# Side-chain substitutions in a minibinder against a bacterial plasmid stabilization system protein

The target was a bacterial plasmid stabilization system protein.

Target sequence: MKYQVKPIKPRLSEYLNRYNLFEKWEKAKNFLANDLSHPSLNFEKIILKSTVFYSFRIDKKYRGICVLNKGRMEIILFTNHYK

Starting binder sequence: SKPIWLLEMFLDSDVEKDFFPLVYPLMRDAVRSVSKNVSKPELERFLAEIRETYKKIMKIKDEEEARRKFKELIRRVLEFVRKNQ

Modelled complex:
Amino acid sequence: MKYQVKPIKPRLSEYLNRYNLFEKWEKAKNFLANDLSHPSLNFEKIILKSTVFYSFRIDKKYRGICVLNKGRMEIILFTNHYK
Amino acid sequence: SKPIWLLEMFLDSDVEKDFFPLVYPLMRDAVRSVSKNVSKPELERFLAEIRETYKKIMKIKDEEEARRKFKELIRRVLEFVRKNQ
């Protein structure tokens, strides 16, 4: 099943601009929509009592956090402080 | 623990108000992770306090103010956890 990646919120676009990450995000978004197993994504499940989050790599330094719901993926944040 | 480092991550990020319901449960999880080091009455008082604060935050119409208050709440939770580890 392919995932429909929802448009990111304006503050996330501002983050990508600030750190010059748009091109890298576009590549990651394509993998998220088409191939979650792609090695460059390092797609990881974060299981908690109350919910499940997923993380994925944008580059060596930056990752995104998202949630999945019925074939839709929503990006919650980007960060350079993962782990 | 996972709830604590996720909260630290959310504190460093500008999380949209729409996502607060996904983050708030992490606050409860983090507080409960130090339950062995805190008396039950103190634990329940703090849990009630953050619950009521969260409810007030969700009623704030100005999203920038709501975000600021939500970050303050995350900081309070992390401080409670750090003090009681």

All structures and binding outcomes described here were computed, and none was measured.

## The first helix and the adjoining loop

The first mutant carried F10K, which replaced a phenylalanine in the binder's first helix that lay against target residues F53, I76 and L77. The substitution was predicted to weaken binding greatly, and no reliable pose emerged. Those target residues form a hydrophobic surface, where a charged lysine would probably lose its hydration without finding a partner.

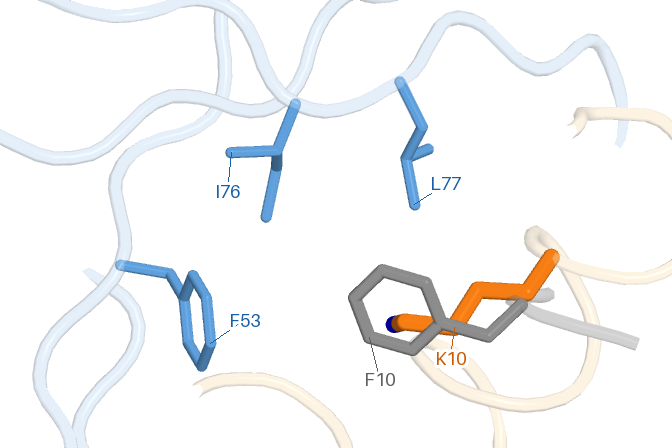
Binder substitution F10K beside target F53, I76 and L77, with the old side chain in gray, the new one in orange and target residues in blue. The close-ups each come from a single predicted structure, whose polar contacts are dashed; the text goes by what most predictions agree on, which may be fewer bonds.

One turn of the same helix also held M9, which contacted target I65, L77 and T79 and was changed in M9N. The modelled interface was about as good as that of the parent, the best design so far. Asparagine left I65 and L77 but hydrogen-bonded to target T79 and the backbone of H81, so polar bonds may have compensated for the lost packing.

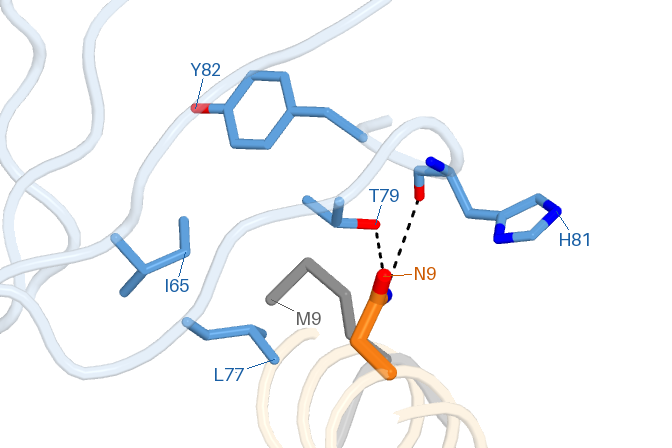
Binder substitution M9N with target I65, L77, T79, H81 and Y82.

In the following loop, D14N removed the charge from a binder aspartate that formed a salt bridge with target R11. The calculation showed no clear preference. Asparagine only grazed R11, suggesting that this ion pair was dispensable, perhaps because water competes well for such charges.

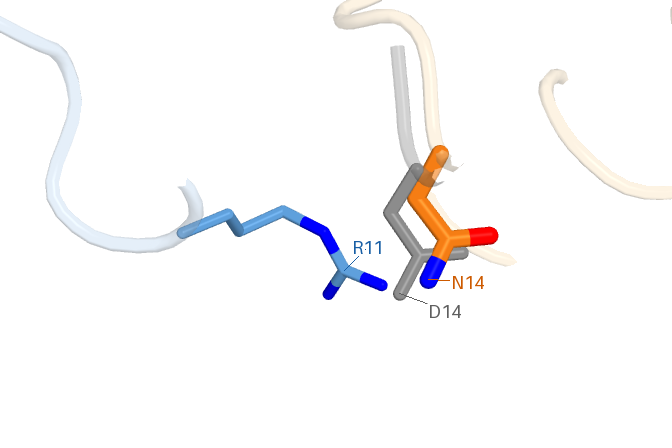
Binder substitution D14N beside target R11.

## The strand surface around target F53 and L77

L22R placed arginine in the binder's second helix, where leucine had rested on target F53 and V67. Predicted binding was essentially unchanged. Arginine kept both contacts, plausibly using its aliphatic stem while its charge reached solvent. Elsewhere, binder E16 replaced E64 as a salt-bridge partner of target R11.

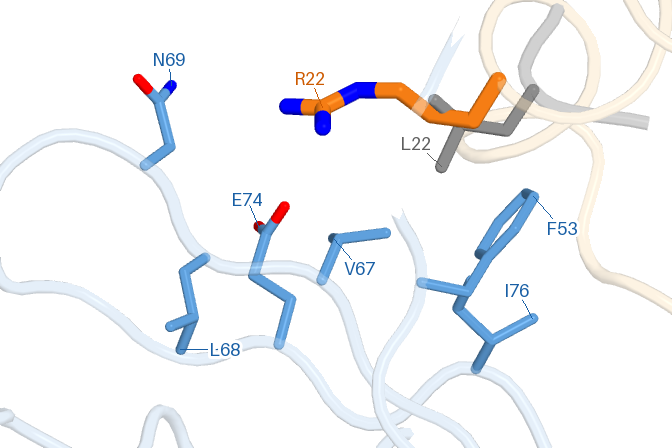
Binder substitution L22R with target residues including F53, V67, E74 and I76.

S13A removed the hydroxyl from a binder serine that touched target L77. This mutant underperformed by a wide margin in silico. The binder adopted a different pose, with alanine against target I76. A polar group here may have helped specify the orientation, although the serine showed no hydrogen bond to the target that would explain so large an effect.

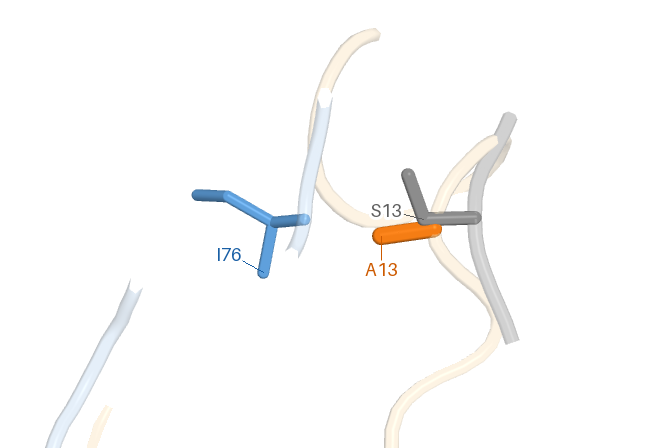
Binder substitution S13A near target I76, with the old binder superimposed on the new pose.

The same serine, still beside target L77 in the parent, was next changed by S13T. The calculation placed this mutant level with the parent. Threonine lightly brushed target L77, F78 and T79, and binder E16 gained a salt bridge to target R11. Its tolerance was consistent with polarity mattering more than close packing at this position.

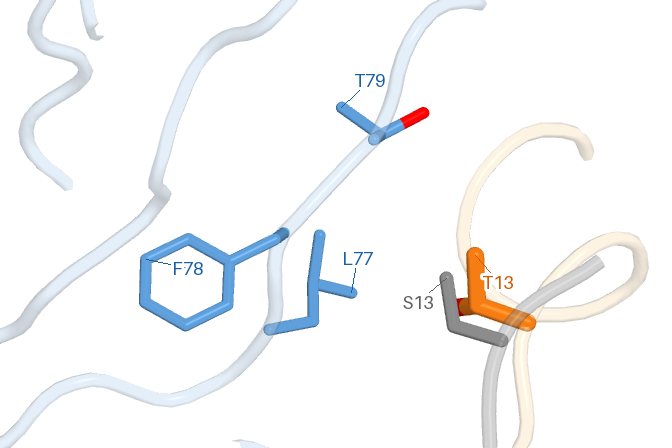
Binder substitution S13T with target L77, F78 and T79.

L26V shortened a leucine of the binder's second helix that contacted target L48 and F53. The modelled interface improved, and the mutant became the parent. Valine touched the same residues, so the contacts alone did not explain the gain. A more compact side chain may have let the helix settle more comfortably.

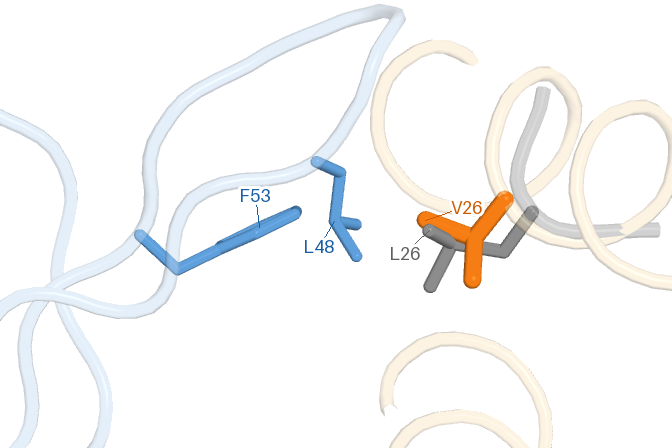
Binder substitution L26V against target L48 and F53.

L6M altered a first-helix leucine that, in this parent, also lay against target L48 and F53. It was predicted to strengthen binding and was carried forward with V26. Methionine kept F53 and reached target I46 in place of L48, while binder D29 gained contact with target K49. The flexible, unbranched chain may have fitted this hydrophobic patch better.

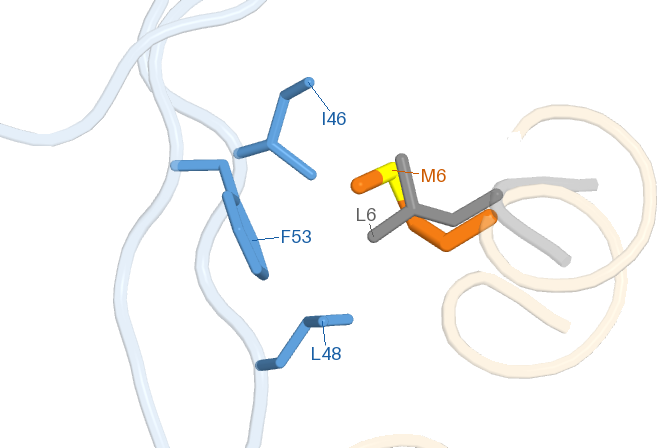
Binder substitution L6M with target I46, L48 and F53.

## The second helix and its neighbors

The next mutant combined D14A, D18E, F19W and L22M. In the parent, binder D14 and D18 formed salt bridges with target R11 and K9, respectively. Binder F19 contacted target K9, E74 and I76, and binder L22 touched F53, V67 and I76. The combination was disfavored by the calculation and was discarded.

Alanine could not pair with R11, and glutamate kept the K9 bridge but approached the like charge of target E74. Tryptophan exchanged K9 for V67, methionine lost I76, and binder E16 withdrew from K9 and R11. Repulsion or altered packing could have caused the loss, but no single substitution could be blamed.

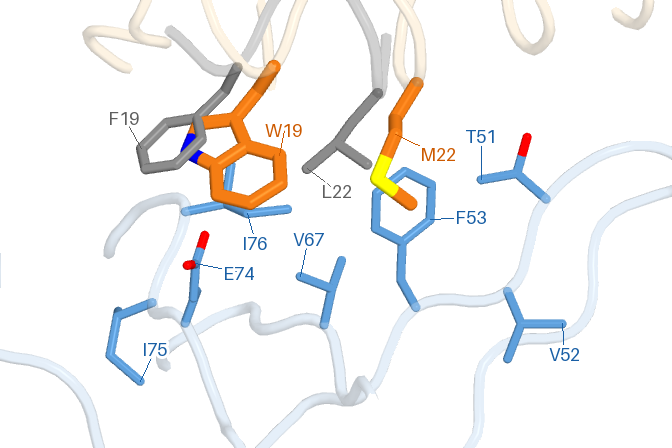
Binder substitutions F19W and L22M with target residues including F53, V67, E74 and I76.

M6L, S13A, V26L and K36P were then introduced together. Binder M6 had touched target I46 and F53, S13 had touched L77, and V26 had touched L48 and F53, whereas binder K36 had no stable target contact. The result was a large predicted loss.

The pose shifted, bringing binder A13 onto target I76 and L26 onto T51, and the start of the first helix lost its contacts with target I46 and L48 through K2, P3 and W5. Proline remained away from the target but could have disturbed its own helix. S13A was a likely contributor, having displaced the binder on its own, although its share here was not isolated.

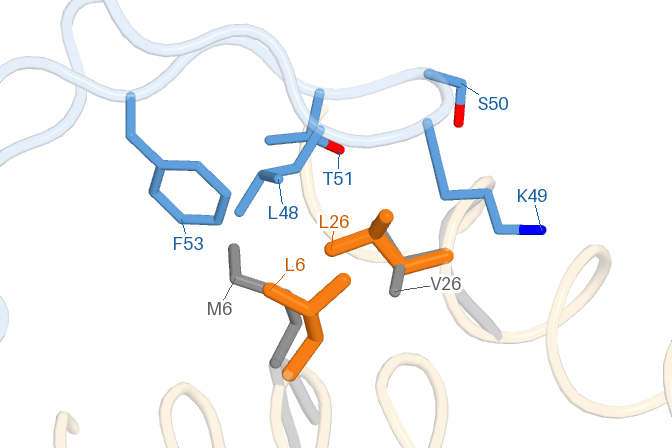
Binder substitutions M6L and V26L with target L48, K49, S50, T51 and F53, the old binder being superimposed on the new pose.

## The first helix along target L77 to Y82

S13E put a longer, acidic side chain in place of the binder serine beside target L77. Predicted binding stayed about the same, and the parent was kept. Glutamate packed against target L77 and T79 and hydrogen-bonded to T79 and H81. The backbone of binder D14 gained a hydrogen bond to target R11, while binder E64 lost its bridge to that residue. The position evidently had room for a larger polar group, though the added bonds brought no net benefit.

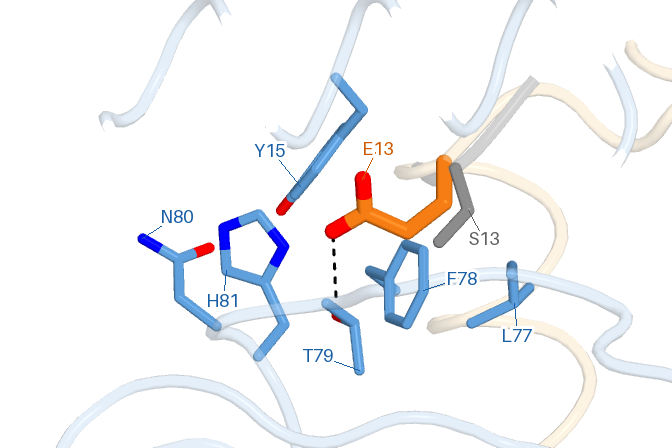
Binder substitution S13E with target residues including L77, T79 and H81.

F10Y added a hydroxyl to the binder ring that rested on target F53 and L77. The modelled interface deteriorated sharply. Tyrosine touched the same residues, leaving no obvious explanation in the contacts. Together with F10K, the result suggested a snug, nonpolar site where a polar group is costly to bury.

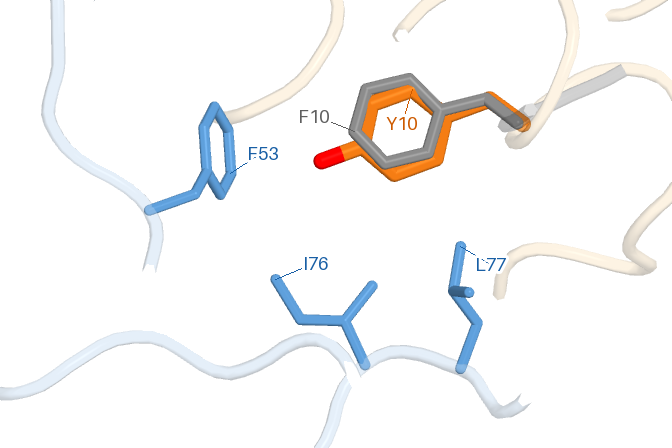
Binder substitution F10Y beside target F53, I76 and L77.

M9I, D12A, S13E and E16D were made in a single mutant. Binder M9 had contacted target I65, L77 and T79, D12 had grazed H81, S13 had touched L77, and E16 had lain against K9 and R11. The mutant outperformed the parent in silico, and all four substitutions were carried forward.

Isoleucine gave up I65 but extended the packing to target H81 and Y82, and alanine settled against H81. Glutamate hydrogen-bonded to T79, while the new aspartate formed a salt bridge with R11. Since S13E alone had been neutral, the gain probably required at least one of the other substitutions, but their contributions could not be separated.

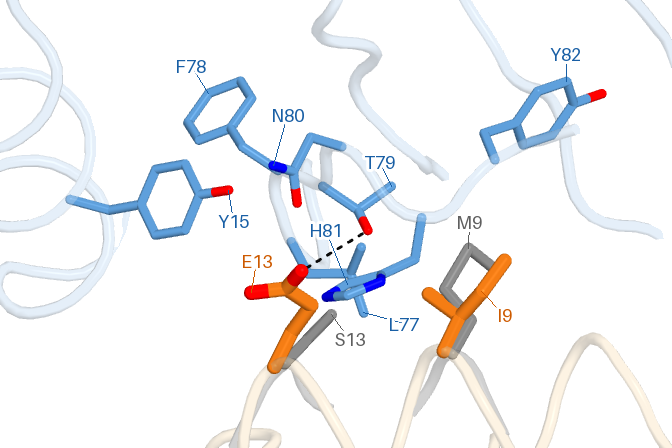
Binder substitutions M9I and S13E with target residues including L77, T79, H81 and Y82.

## The rim of the interface, from target K9 to Y82

Another mutant combined W5F, E13D, D18T and F19Y. Binder W5 had rested on target I46 and Y82, and E13 had touched L77 and hydrogen-bonded to T79. Binder D18 had paired with target K9, and F19 had contacted K9, E74 and I76. The calculation favored neither mutant nor parent, and the substitutions were not retained.

Phenylalanine lost I46 and threonine lost the salt bridge. Aspartate, however, hydrogen-bonded to both T79 and H81, and tyrosine added a hydrogen bond to E74. These gains and losses may have cancelled, or each may have been small.

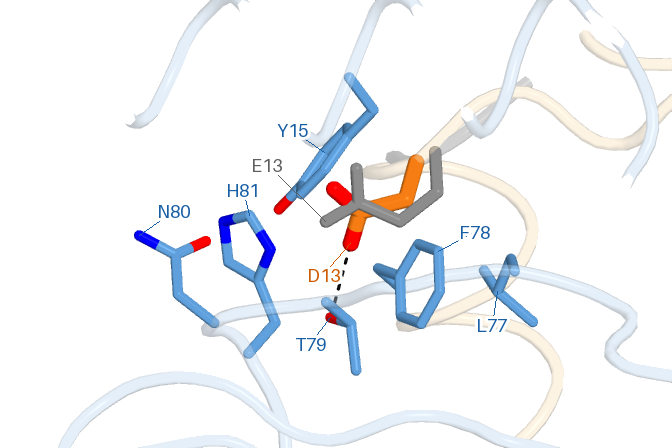
Binder substitution E13D with target residues including L77, T79 and H81.

D18P replaced the binder aspartate that bridged to target K9 near the start of the second helix. No appreciable change in binding was predicted. Proline made only glancing contact with K9, suggesting that this salt bridge, too, was dispensable. Proline is often accommodated in the first turn of a helix, where its missing amide hydrogen costs little.

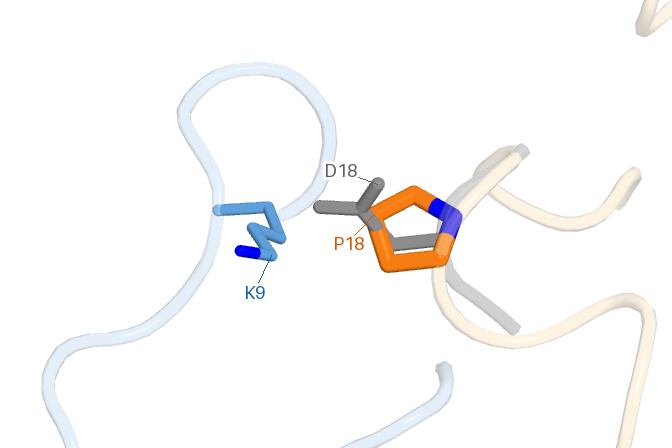
Binder substitution D18P beside target K9.

I9Y, D14L, D18E and V26L followed as a group. Binder I9 had contacted target L77, T79, H81 and Y82, D14 and D18 had paired with R11 and K9, and V26 had touched L48 and F53. The calculation strongly disfavored this mutant.

Tyrosine hydrogen-bonded to the backbone of target K83 but left L77 and T79, and binder W5 lost I46 and Y82. Binder L14 barely reached R11, E18 again approached target E74, and L26 kept the contacts of valine. The bulky tyrosine may have pushed the first helix out of place, although the reversal of L26V and the other substitutions could also have contributed.

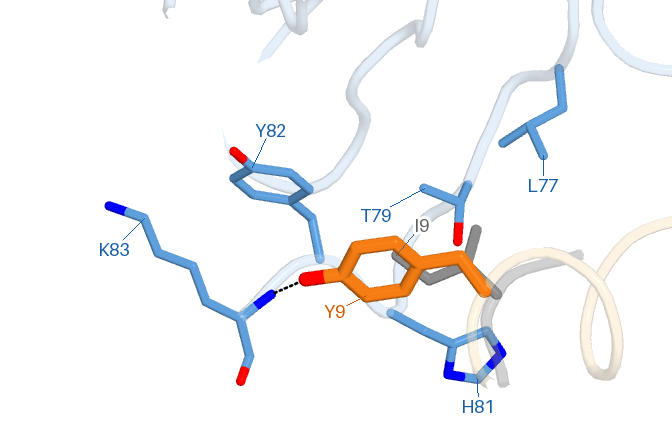
Binder substitution I9Y with target L77, T79, H81, Y82 and K83.

M6L restored leucine where the binder methionine contacted target I46 and F53. The mutant performed much like the parent in silico, and methionine was kept. Leucine retained only F53, while binder I9 gained contact with target I65. The earlier advantage of methionine thus seemed to depend on its neighbors, with I9 perhaps compensating here.

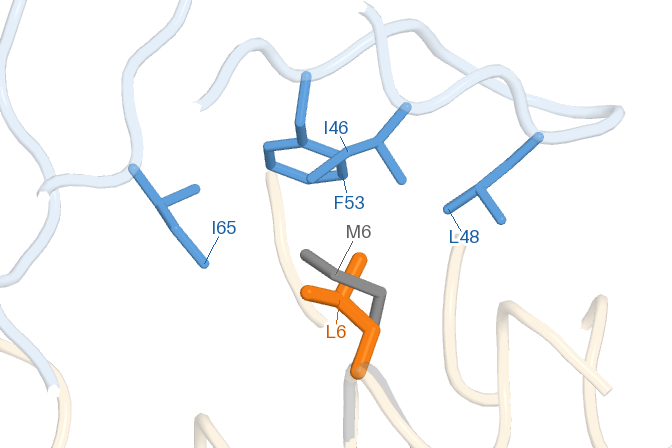
Binder substitution M6L with target I46, L48, F53 and I65.

## What the target favors in a binder

The best design carried L6M, M9I, D12A, S13E, E16D and L26V. It was predicted to bind far better than the starting design, and its interface was modelled with confidence.

Final binder sequence: SKPIWMLEIFLAEDVDKDFFPLVYPVMRDAVRSVSKNVSKPELERFLAEIRETYKKIMKIKDEEEARRKFKELIRRVLEFVRKNQ

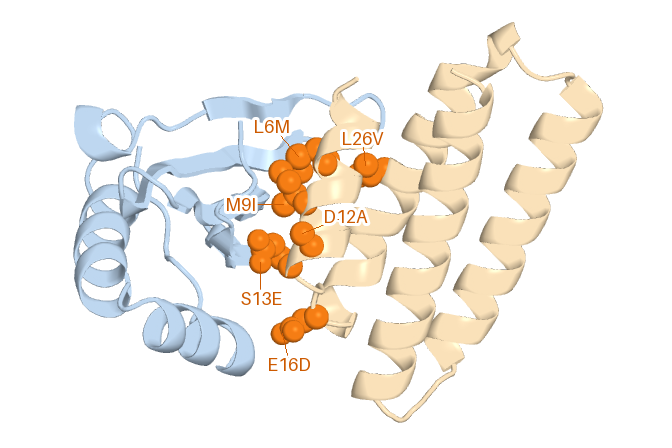
The final complex, with the target in pale blue, the binder in pale orange and side chains that differ from the start as orange spheres.

The predictions favored well-fitted nonpolar side chains over the target surface formed by I46, L48, F53, I76 and L77. Binder position 10 needed phenylalanine among the residues tried, and position 26 did better with valine than leucine. Position 6 suited methionine, although leucine matched it in the later background. Binder W5, F19 and L22 completed the packing, with position 22 also accepting arginine.

Toward target T79, H81 and Y82, the calculations favored I9 and A12 as part of a group, and called for a polar residue at binder position 13, where serine, threonine, glutamate and aspartate were all accommodated. Acidic binder residues at 14, 16 and 18 complemented target K9 and R11, but the salt bridges from 14 and 18 could each be removed without predicted cost.

The clearest things to avoid, according to the predictions, were lysine or tyrosine at binder position 10 and alanine at 13. Tyrosine at 9 and glutamate at 18, near target E74, also warranted caution, although both appeared only in combination with other substitutions.